# Reshaping a minibinder along a strand of the Acinetobacter protein F960_02398

The surface we are looking at belongs to the UPF0102 protein F960_02398 from Acinetobacter. It centres on an exposed β-strand, with hydrophobic side chains, several acidic ones, and a helix and loop nearby. A 91-residue minibinder covered this patch. All structures and outcomes here were computed, and none was measured by experiment.

The target: MTKKLGDWGEEKAVNVLKQGGYQVLAQNYFSRYGEIDIIALYEQSLLFIEVKTRSKTGYGSANEVISKSKQSKIIKTALCFLENNPQYSDFACQFDVICIDFYQDVAKKVQQDMSKLIYDLEWVENAFTLDQELFTL

The starting binder: DRFAGLKRKLREKLRELRREGVPKEFRVRIGDVEIFVVAEPGFGTVVVKLQFSRDGVLFQSIALFIDPAVENERIVERVRRVVERVVEEAQ

Here is the predicted structure of the unmutated complex.
């Protein structure tokens, strides 16, 4: 396979975002606190998106909870982005999760090309929010 | 089965969507959660959008983008699992 599973999943997420009219501002945005997989813009909303990619064996994904520690790192990294990009200071901010599940059992008859895998994508808007008492903007 | 109404309506709307190619929508209530469901074609996928409200207040939005080759019954079950998760977490 010419691409890591994570890169494949981010590519699918970016495609859905672009097709939906979202502008992708950054991918793999790093700060001293952590990273954000995708930062996107739609109208007056700035989206900070975590992408999860999973192999499934023929049924839907279980939901995954992003730990409070990971949420804190994502939030701190988003604040760094806003500090570095003050043109977005008045934008609504949201933290989303995009899960991409691909079905290995659907591909088992033709285990020759991962690019032909059937997958679905679940986009959870506002998967977590800023704590107003802790992270007032 | 508290999700039977959801599954029945979604099956119907997915069949209509496959036949007609235009957005289909419906509402269901499970407990005190109202769910607005839109099934539509989108960018080479079947898109199912879910908006969850309680007491008239939207508290969760989820969109599923599903390969059109996936059978309707698998889509229905996938959506049921998502709805069940959200409704149970809202308790």
């Amino acid at each position: 396979m010419t691409k890591k599973l994570g890169d494949w999943g981010e590519e699918k997420a970016v495609n859905v975002l672009k097709q939906g009219g979202y502008q992708v501002l950054a991918q793999n945005y790093f700060s001293r606190y952590g990273e954000i997989d995708i930062i996107a813009l739609y109208e007056q909303s700035l989206l900070f998106i975590e992408v999860k990619t999973r192999s499934k064996t023929g049924y839907g994904s279980a939901n995954e909870v992003i730990s409070k520690s990971k949420q804190s790192k994502i939030i701190k990294t988003a604040l760094c982005f806003l500090e570095n990009n003050p043109q977005y200071s008045d934008f609504a901010c949201q933290f989303d999760v995009i899960c991409i599940d691909f079905y290995q059992d659907v591909a088992k008859k033709v285990q020759q090309d991962m690019s032909k895998l059937i997958y679905d994508l679940e986009w959870v808007e506002n998967a977590f929010t800023l704590d107003q008492e802790l992270f007032t903007l | 089965d508290r999700f039977a109404g959801l599954k029945r309506k979604l099956r119907e709307k997915l069949r209509e969507l496959r036949r007609e190619g235009v957005p289909k929508e419906f509402r269901v209530r499970i407990g005190d959660v109202e769910i607005f469901v839109v099934a539509e074609p989108g960018f080479g996928t079947v898109v199912v959008k879910l908006q969850f409200s309680r007491d008239g207040v939207l508290f969760q939005s989820i969109a599923l983008f599903i390969d059109p080759a996936v059978e309707n019954e698998r889509i229905v079950e996938r959506v049921r699992r998502v709805v069940e998760r959200v409704v149970e977490e809202a308790q």

The binder's fourth strand paired with the target's strand, through backbone hydrogen bonds from Ser61, Ala63 and Phe65 to target Glu125, Trp123 and Leu121. From the binder's second helix, Arg78 and Arg85 reached the target's acidic side chains.

A script chose the swaps. Each candidate was built from, and compared with, the best design so far, which I will call the reference.

## Phe65 to Ile and Arg85 to Glu

Binder Phe65 rested against target Val16, Leu121 and Trp123, while Arg85 touched target Asn63 and formed a salt bridge with Glu122. When introduced together, isoleucine at 65 and glutamate at 85 impaired predicted binding.

Ile65 reached only Leu121, and Glu85 lost the bridge. Reversing a charge near an acidic surface was a plausible cost, but either swap could have been responsible.

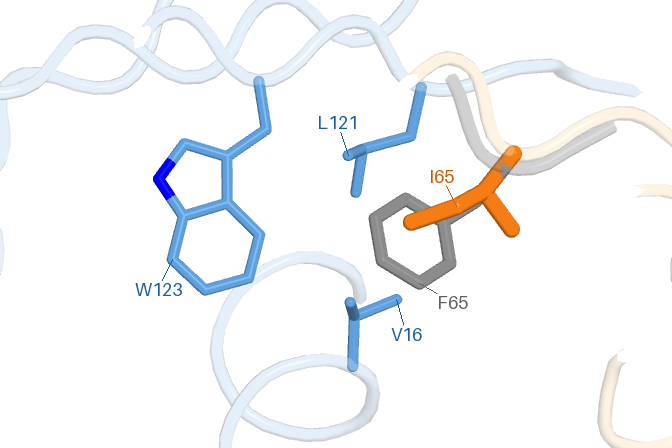
Phe65 to Ile, with the old side chain gray, the new one orange, and target Val16, Leu121 and Trp123 blue. The close-ups each come from a single predicted structure, whose polar contacts are dashed; some don't hold up in repeat predictions, and the text doesn't count them.

## Ser61 to Asp and Phe65 to Leu

Binder Ser61, lying against target Glu125, became aspartate, and Phe65, on its hydrophobic patch, became leucine. Against the reference, the prediction was weaker binding.

The backbone pairing held, but Asp61 put negative charge beside Glu125. Leu65 lost target Val16 and Trp123, although binder Phe43 picked up Val16. Leucine may have been a poor substitute for a flat ring.

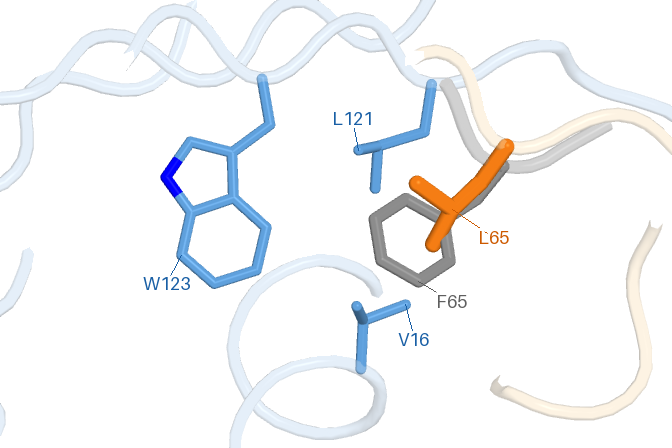
Phe65 to Leu, beside target Val16, Leu121 and Trp123.

## Arg85 to Thr

Here binder Arg85, the partner of target Asn63 and Glu122, changed alone. If threonine took its place, the model said, binding would weaken.

Thr85 still touched Asn63, but a short, neutral side chain cannot make a salt bridge. That pointed to the charge pairing with Glu122 as arginine's useful contribution.

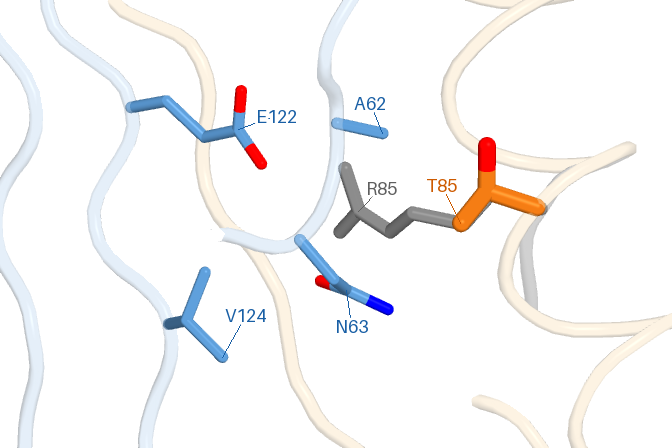
Arg85 to Thr, with target Ala62, Asn63, Glu122 and Val124.

## Gln60 to Arg and Pro68 to Glu

Binder Gln60 hydrogen-bonded to the backbone of target Glu125, while Pro68 sat in a loop with no steady target contact. With arginine and glutamate in their places, the modelled interaction gained strength, and this candidate became the reference.

Arg60 only brushed target Val124 and Glu125, and Glu68 found no partner. Binder Arg78 traded its bridges to target Asp101 and Glu122 for a hydrogen bond to Tyr103 and contact with Asp120, while Arg85 left target Asn63. These contacts did not clearly explain the gain.

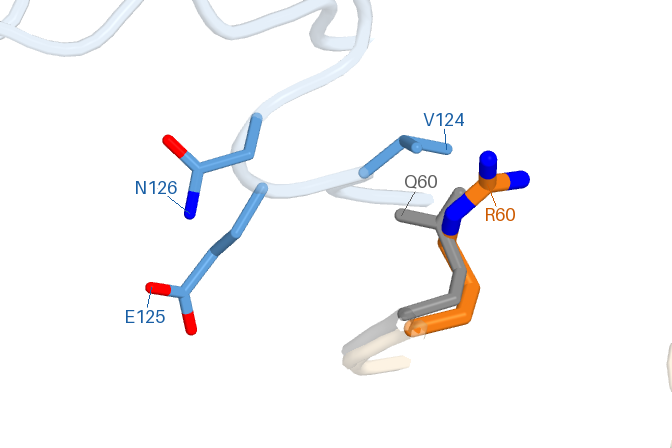
Gln60 to Arg, near target Val124, Glu125 and Asn126.

## Leu64 to Trp and Arg81 to Trp

Binder Leu64 leaned on target Glu122, and Arg81, on the helix, grazed target Gly58 and Tyr59. After both became tryptophan, computed binding moved sharply downward.

Trp64 hydrogen-bonded to Glu122, but Trp81 made no lasting contact. Binder Ile62 lost Glu122, and Arg78, though regaining its earlier bridges, approached the like-charged target Lys56. The large rings may have disturbed how strand and helix sat together.

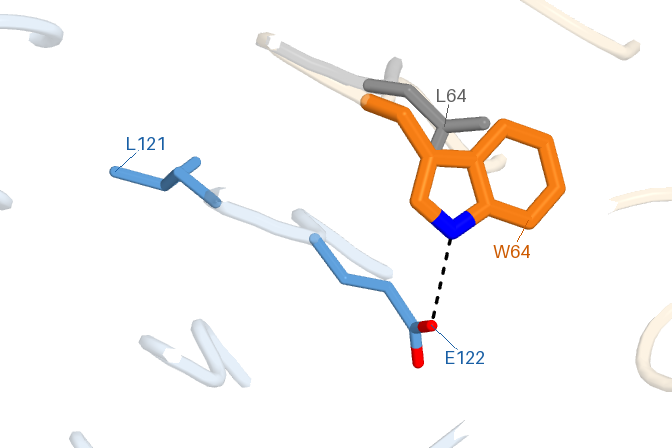
Leu64 to Trp, beside target Leu121 and Glu122.

## Ile62 to Asn and Leu64 to Ile

Binder Ile62 lay against target Glu122 and Val124, with Leu64 also on Glu122. Swapping them for asparagine and isoleucine appeared highly detrimental to predicted binding.

Asn62 kept Val124 and hydrogen-bonded to Glu122, whereas Ile64 hardly reached the target. A new polar bond perhaps could not repay looser packing, though neither swap was tested alone.

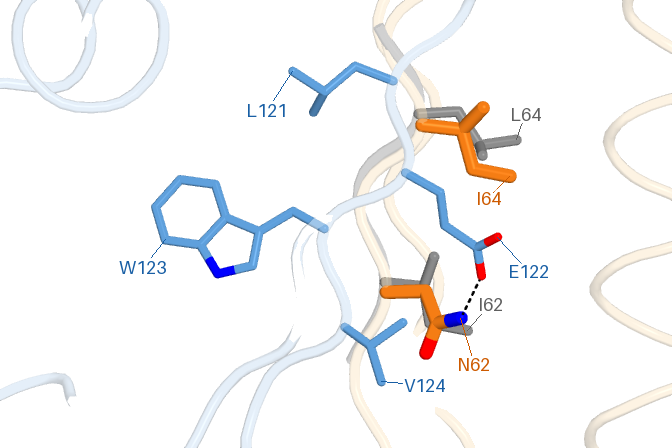
Ile62 to Asn and Leu64 to Ile, along target Leu121 through Val124.

## Val82 to Tyr

Val82, on the binder's second helix, only skimmed target Glu122. When introduced there, tyrosine severely impaired predicted binding.

The model could no longer place the binder with confidence, so there were no new contacts to read. One possibility is that the site had room for valine but not for a long aromatic group.

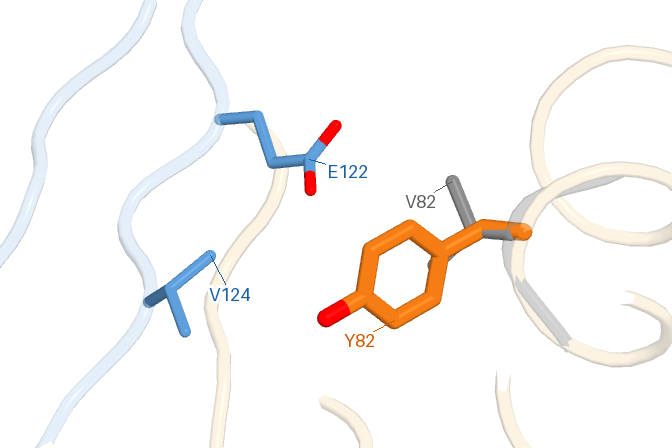
Val82 to Tyr, laid onto the earlier design's pose, with target Glu122 and Val124.

## Ala63 to Tyr

Binder Ala63 met target Trp123 through backbone hydrogen bonding alone. Compared with the reference, the tyrosine candidate was predicted to bind more weakly.

Yet Tyr63 kept that pairing, lay against target Trp123 and Glu125, and hydrogen-bonded to Glu125. Binder Arg78 did lose its bond to target Tyr103, but the contacts offered no firm explanation. Touching more of the target was no guarantee of improvement.

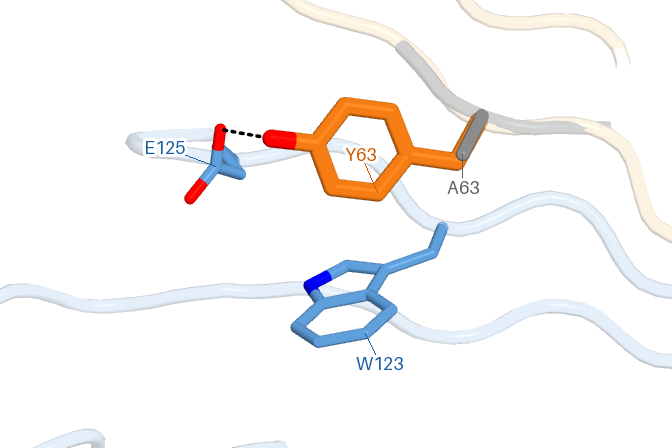
Ala63 to Tyr, beside target Trp123 and Glu125.

## Phe43 to Asp and Ile62 to Ser

Phe43, in a binder loop, rested on target Gln19, and Ile62 on target Glu122 and Val124. If they became aspartate and serine, binding was expected to stay about the same, so the reference stood.

Asp43 hydrogen-bonded to Gln19, and Ser62 kept only Val124. Elsewhere, binder Asp67 paired backbones with target Tyr119, and binder Val70 and Arg74 met target Tyr103. Those additions may have offset the lost packing.

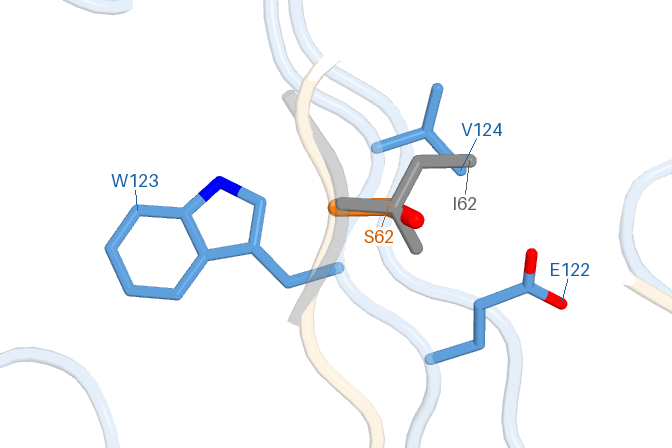
Ile62 to Ser, with target Glu122, Trp123 and Val124.

## Ile62 to Tyr and Arg85 to His

Both binder residues engaged target Glu122, Ile62 by packing and Arg85 by charge. With tyrosine at 62 and histidine at 85, the modelled interaction lost a great deal of strength.

No reliable arrangement of the complex emerged. Tyrosine may have crowded the strand, and histidine, short and mostly neutral, would be unlikely to replace the salt bridge.

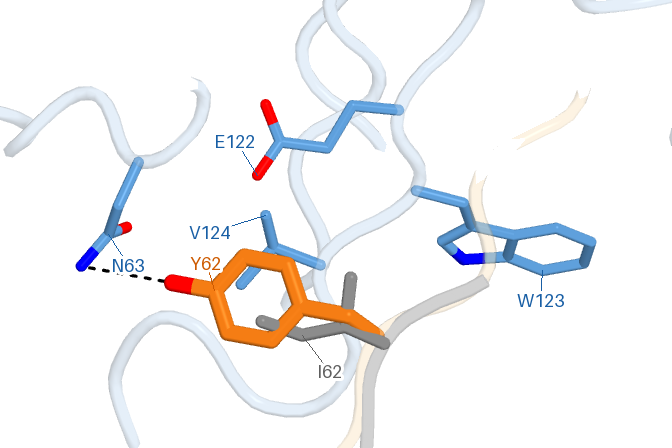
Ile62 to Tyr, with target Asn63, Glu122, Trp123 and Val124.

## Phe43 to His and Phe65 to Arg

Binder Phe43, on target Gln19, became histidine, and Phe65, on target Val16, Leu121 and Trp123, became arginine. Per the model, binding moved far downward.

His43 had no steady partner, and Arg65 kept Val16 and Leu121 but not Trp123. Placing a charge on a hydrophobic patch was probably costly, although the loop swap may have contributed.

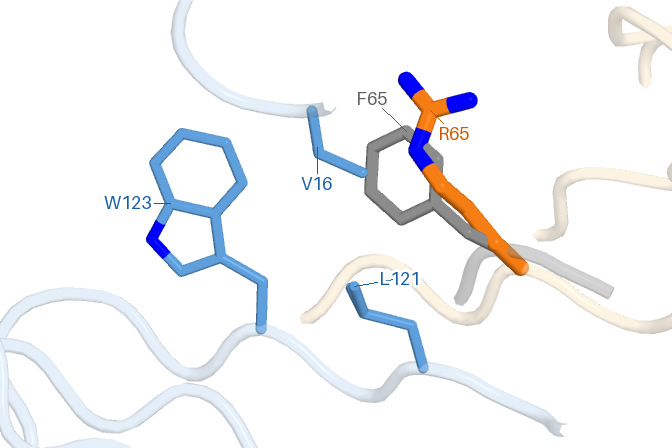
Phe65 to Arg, near target Val16, Leu121 and Trp123.

## Leu6 to Phe and Gln51 to Lys

Neither Leu6, in the binder's first helix, nor Gln51, in its third strand, had steady contact with the target. Swapping them for phenylalanine and lysine appeared beneficial to predicted binding, and both were carried into the new reference.

The new residues made no steady contact either, and binder Arg85 came near the like-charged target Arg54. The contacts did not explain the gain; an effect on the binder's own fold is only a guess.

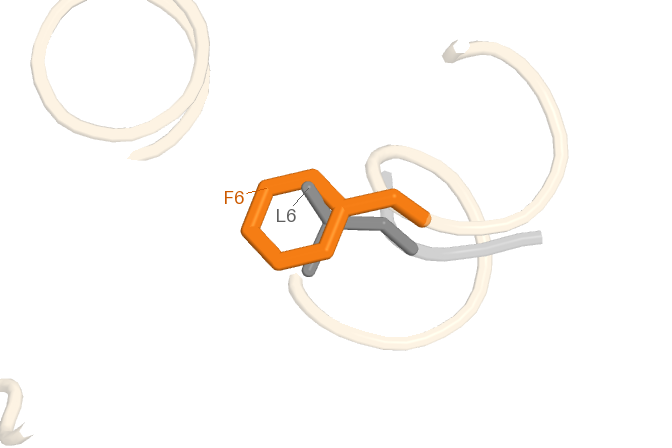
Leu6 to Phe, with no target residue close enough to be drawn.

## Ala63 to Tyr and Phe65 to Glu

Binder Ala63 paired with the backbone of target Trp123, and Phe65 covered the hydrophobic patch beside it. When introduced together, tyrosine at 63 and glutamate at 65 greatly impaired computed binding.

Glu65 kept only its backbone bond, while Tyr63 took over target Val16, Leu121 and Trp123. A carboxylate probably suited that patch poorly, and tyrosine had already been unfavorable alone.

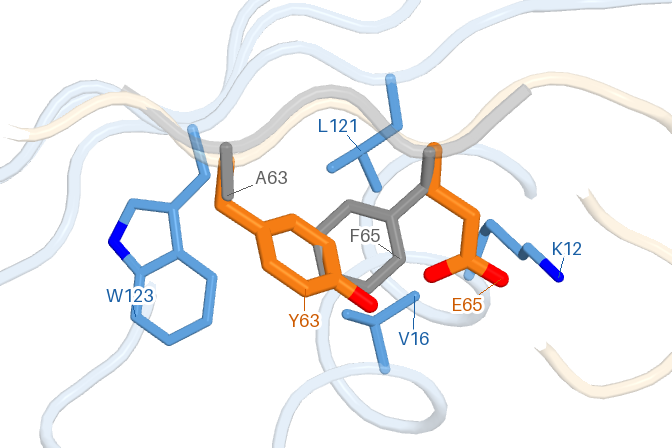
Phe65 to Glu and Ala63 to Tyr, with target Lys12, Val16, Leu121 and Trp123.

## Ser61 to Phe and Ala63 to Tyr

Binder Ser61 and Ala63, paired with target Glu125 and Trp123, became phenylalanine and tyrosine. Against the reference, the prediction was much weaker binding.

The backbone bonds survived, and both rings pressed on Glu125, with Tyr63 also on Trp123. Alternate residues on a strand point the same way, so these bulky neighbors may have competed for space.

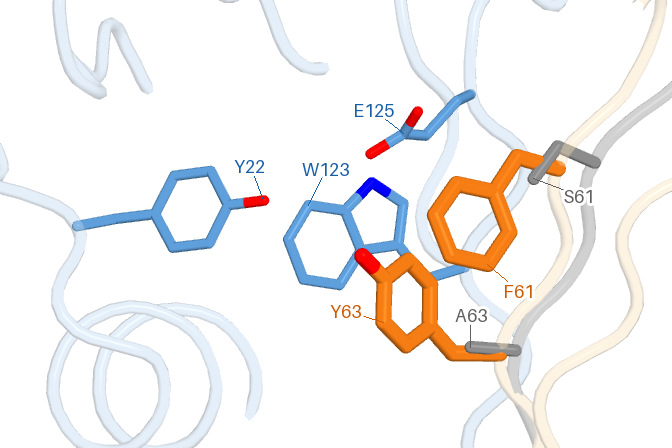
Ser61 to Phe and Ala63 to Tyr, with target Tyr22, Trp123 and Glu125.

## Phe65 to His

This time binder Phe65, on target Val16, Leu121 and Trp123, changed alone. If histidine replaced it, binding was predicted to stay about the same, and the reference kept phenylalanine.

His65 held Val16, Leu121 and the backbone bond but lost Trp123, so that contact seemed dispensable. A flat, largely uncharged ring may have been what mattered, and isoleucine, leucine, arginine and glutamate all lack one.

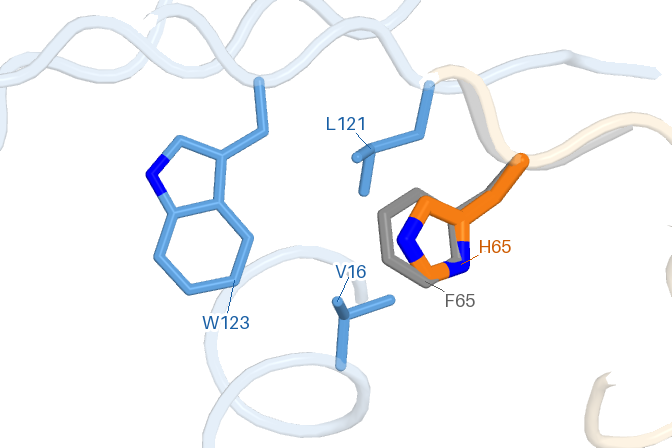
Phe65 to His, beside target Val16, Leu121 and Trp123.

## Ala63 to Lys

Binder Ala63, with only its backbone link to target Trp123, became lysine. The modelled interaction gained strength, and this candidate became the reference.

Lys63 lay along Trp123 and hydrogen-bonded to target Tyr22, while binder Arg78 recovered its bridges to target Asp101 and Glu122. A slender, flexible chain with a polar tip probably fitted here better than tyrosine's rigid ring, and its positive charge may have suited the acidic surroundings.

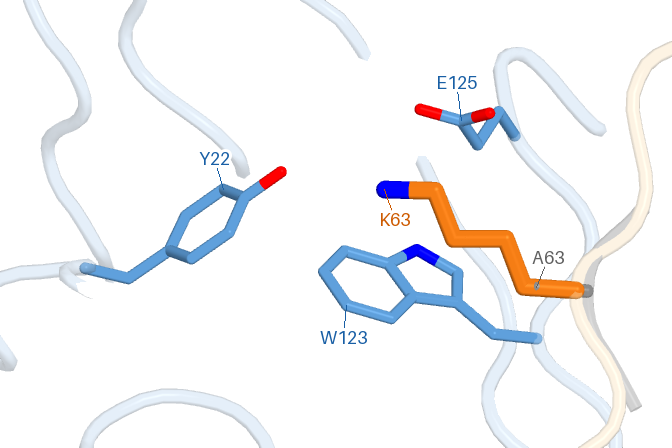
Ala63 to Lys, with target Tyr22, Trp123 and Glu125.

## Ser61 to Glu

Binder Ser61 now made a further hydrogen bond to target Glu125, besides packing and backbone pairing. After the swap to glutamate, computed binding moved neither clearly up nor down, and serine stayed.

Glu61 lost that extra bond and brought like charges together, but kept the packing and pairing. The backbone seemed to matter most here, which also cautions against blaming charge alone for the earlier Asp61 candidate.

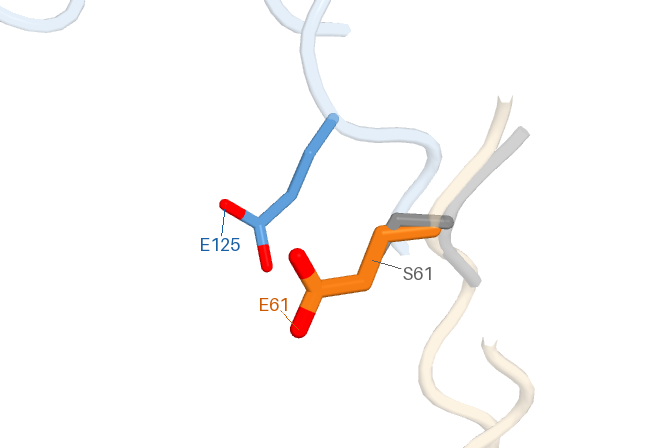
Ser61 to Glu, beside target Glu125.

## Phe43 to Leu and Ser61 to Trp

Binder Phe43 touched target Gln19, and Ser61 held target Glu125. Swapping them for leucine and tryptophan appeared detrimental to predicted binding.

Leu43 still met Gln19, and Trp61 lost only the extra hydrogen bond. Glutamate had lost that bond without evident cost, so tryptophan's bulk or the changed loop residue was a likelier cause.

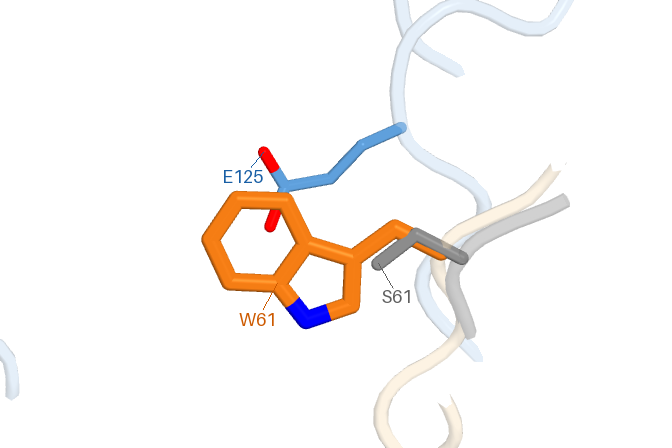
Ser61 to Trp, next to target Glu125.

## Arg60 to Leu and Arg85 to Asp

Binder Arg60 just grazed target Val124, while Arg85 touched target Asn63 and bridged to Glu122. When introduced together, leucine at 60 and aspartate at 85 severely impaired predicted binding.

Leu60 remained marginal, and Asp85 lost steady contact altogether. The missing salt bridge was the likelier cause, given the threonine result, although both swaps removed positive charge.

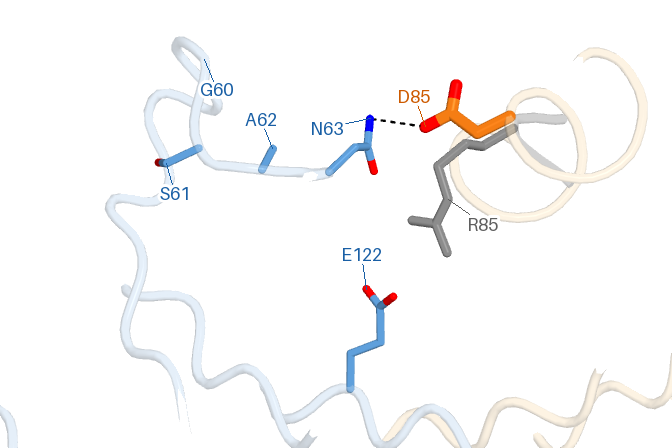
Arg85 to Asp, with target Gly60, Ser61, Ala62, Asn63 and Glu122.

## The resulting design and what this target wants

The best design carried Leu6 to Phe, Gln51 to Lys, Gln60 to Arg, Ala63 to Lys and Pro68 to Glu. It was predicted to bind far better than the start, with a confidently modelled interface.

Its sequence: DRFAGFKRKLREKLRELRREGVPKEFRVRIGDVEIFVVAEPGFGTVVVKLKFSRDGVLFRSIKLFIDEAVENERIVERVRRVVERVVEEAQ

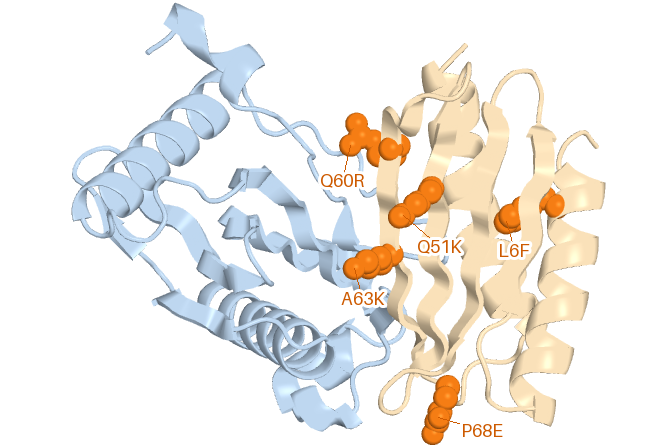
The whole final complex, with the target pale blue, the binder pale orange, and side chains that differ from the start as orange spheres.

So what should you take away? The predictions favored a binder strand whose positions 61, 63 and 65 paired with the backbone of target Glu125, Trp123 and Leu121. Position 61 accepted serine or glutamate. Position 63 did best with lysine reaching target Tyr22, the only gain traced to a single swap. Position 65 did best with phenylalanine or histidine over target Val16 and Leu121.

On the strand's other face, binder Ile62 and Leu64 supplied aliphatic packing around target Glu122, although serine at 62 was tolerated in one pair. From the helix, the favored design offered long, positive side chains: Arg85 to target Glu122, and Arg78, never itself swapped, to target Asp101, Asp120 and Glu122.

The predictions disfavored losing binder Arg85 and placing tyrosine at 63 or 82. Less certainly, because those swaps came in pairs, they also disfavored a charged side chain at 65 and bulky rings at 61, 62, 64 or 81.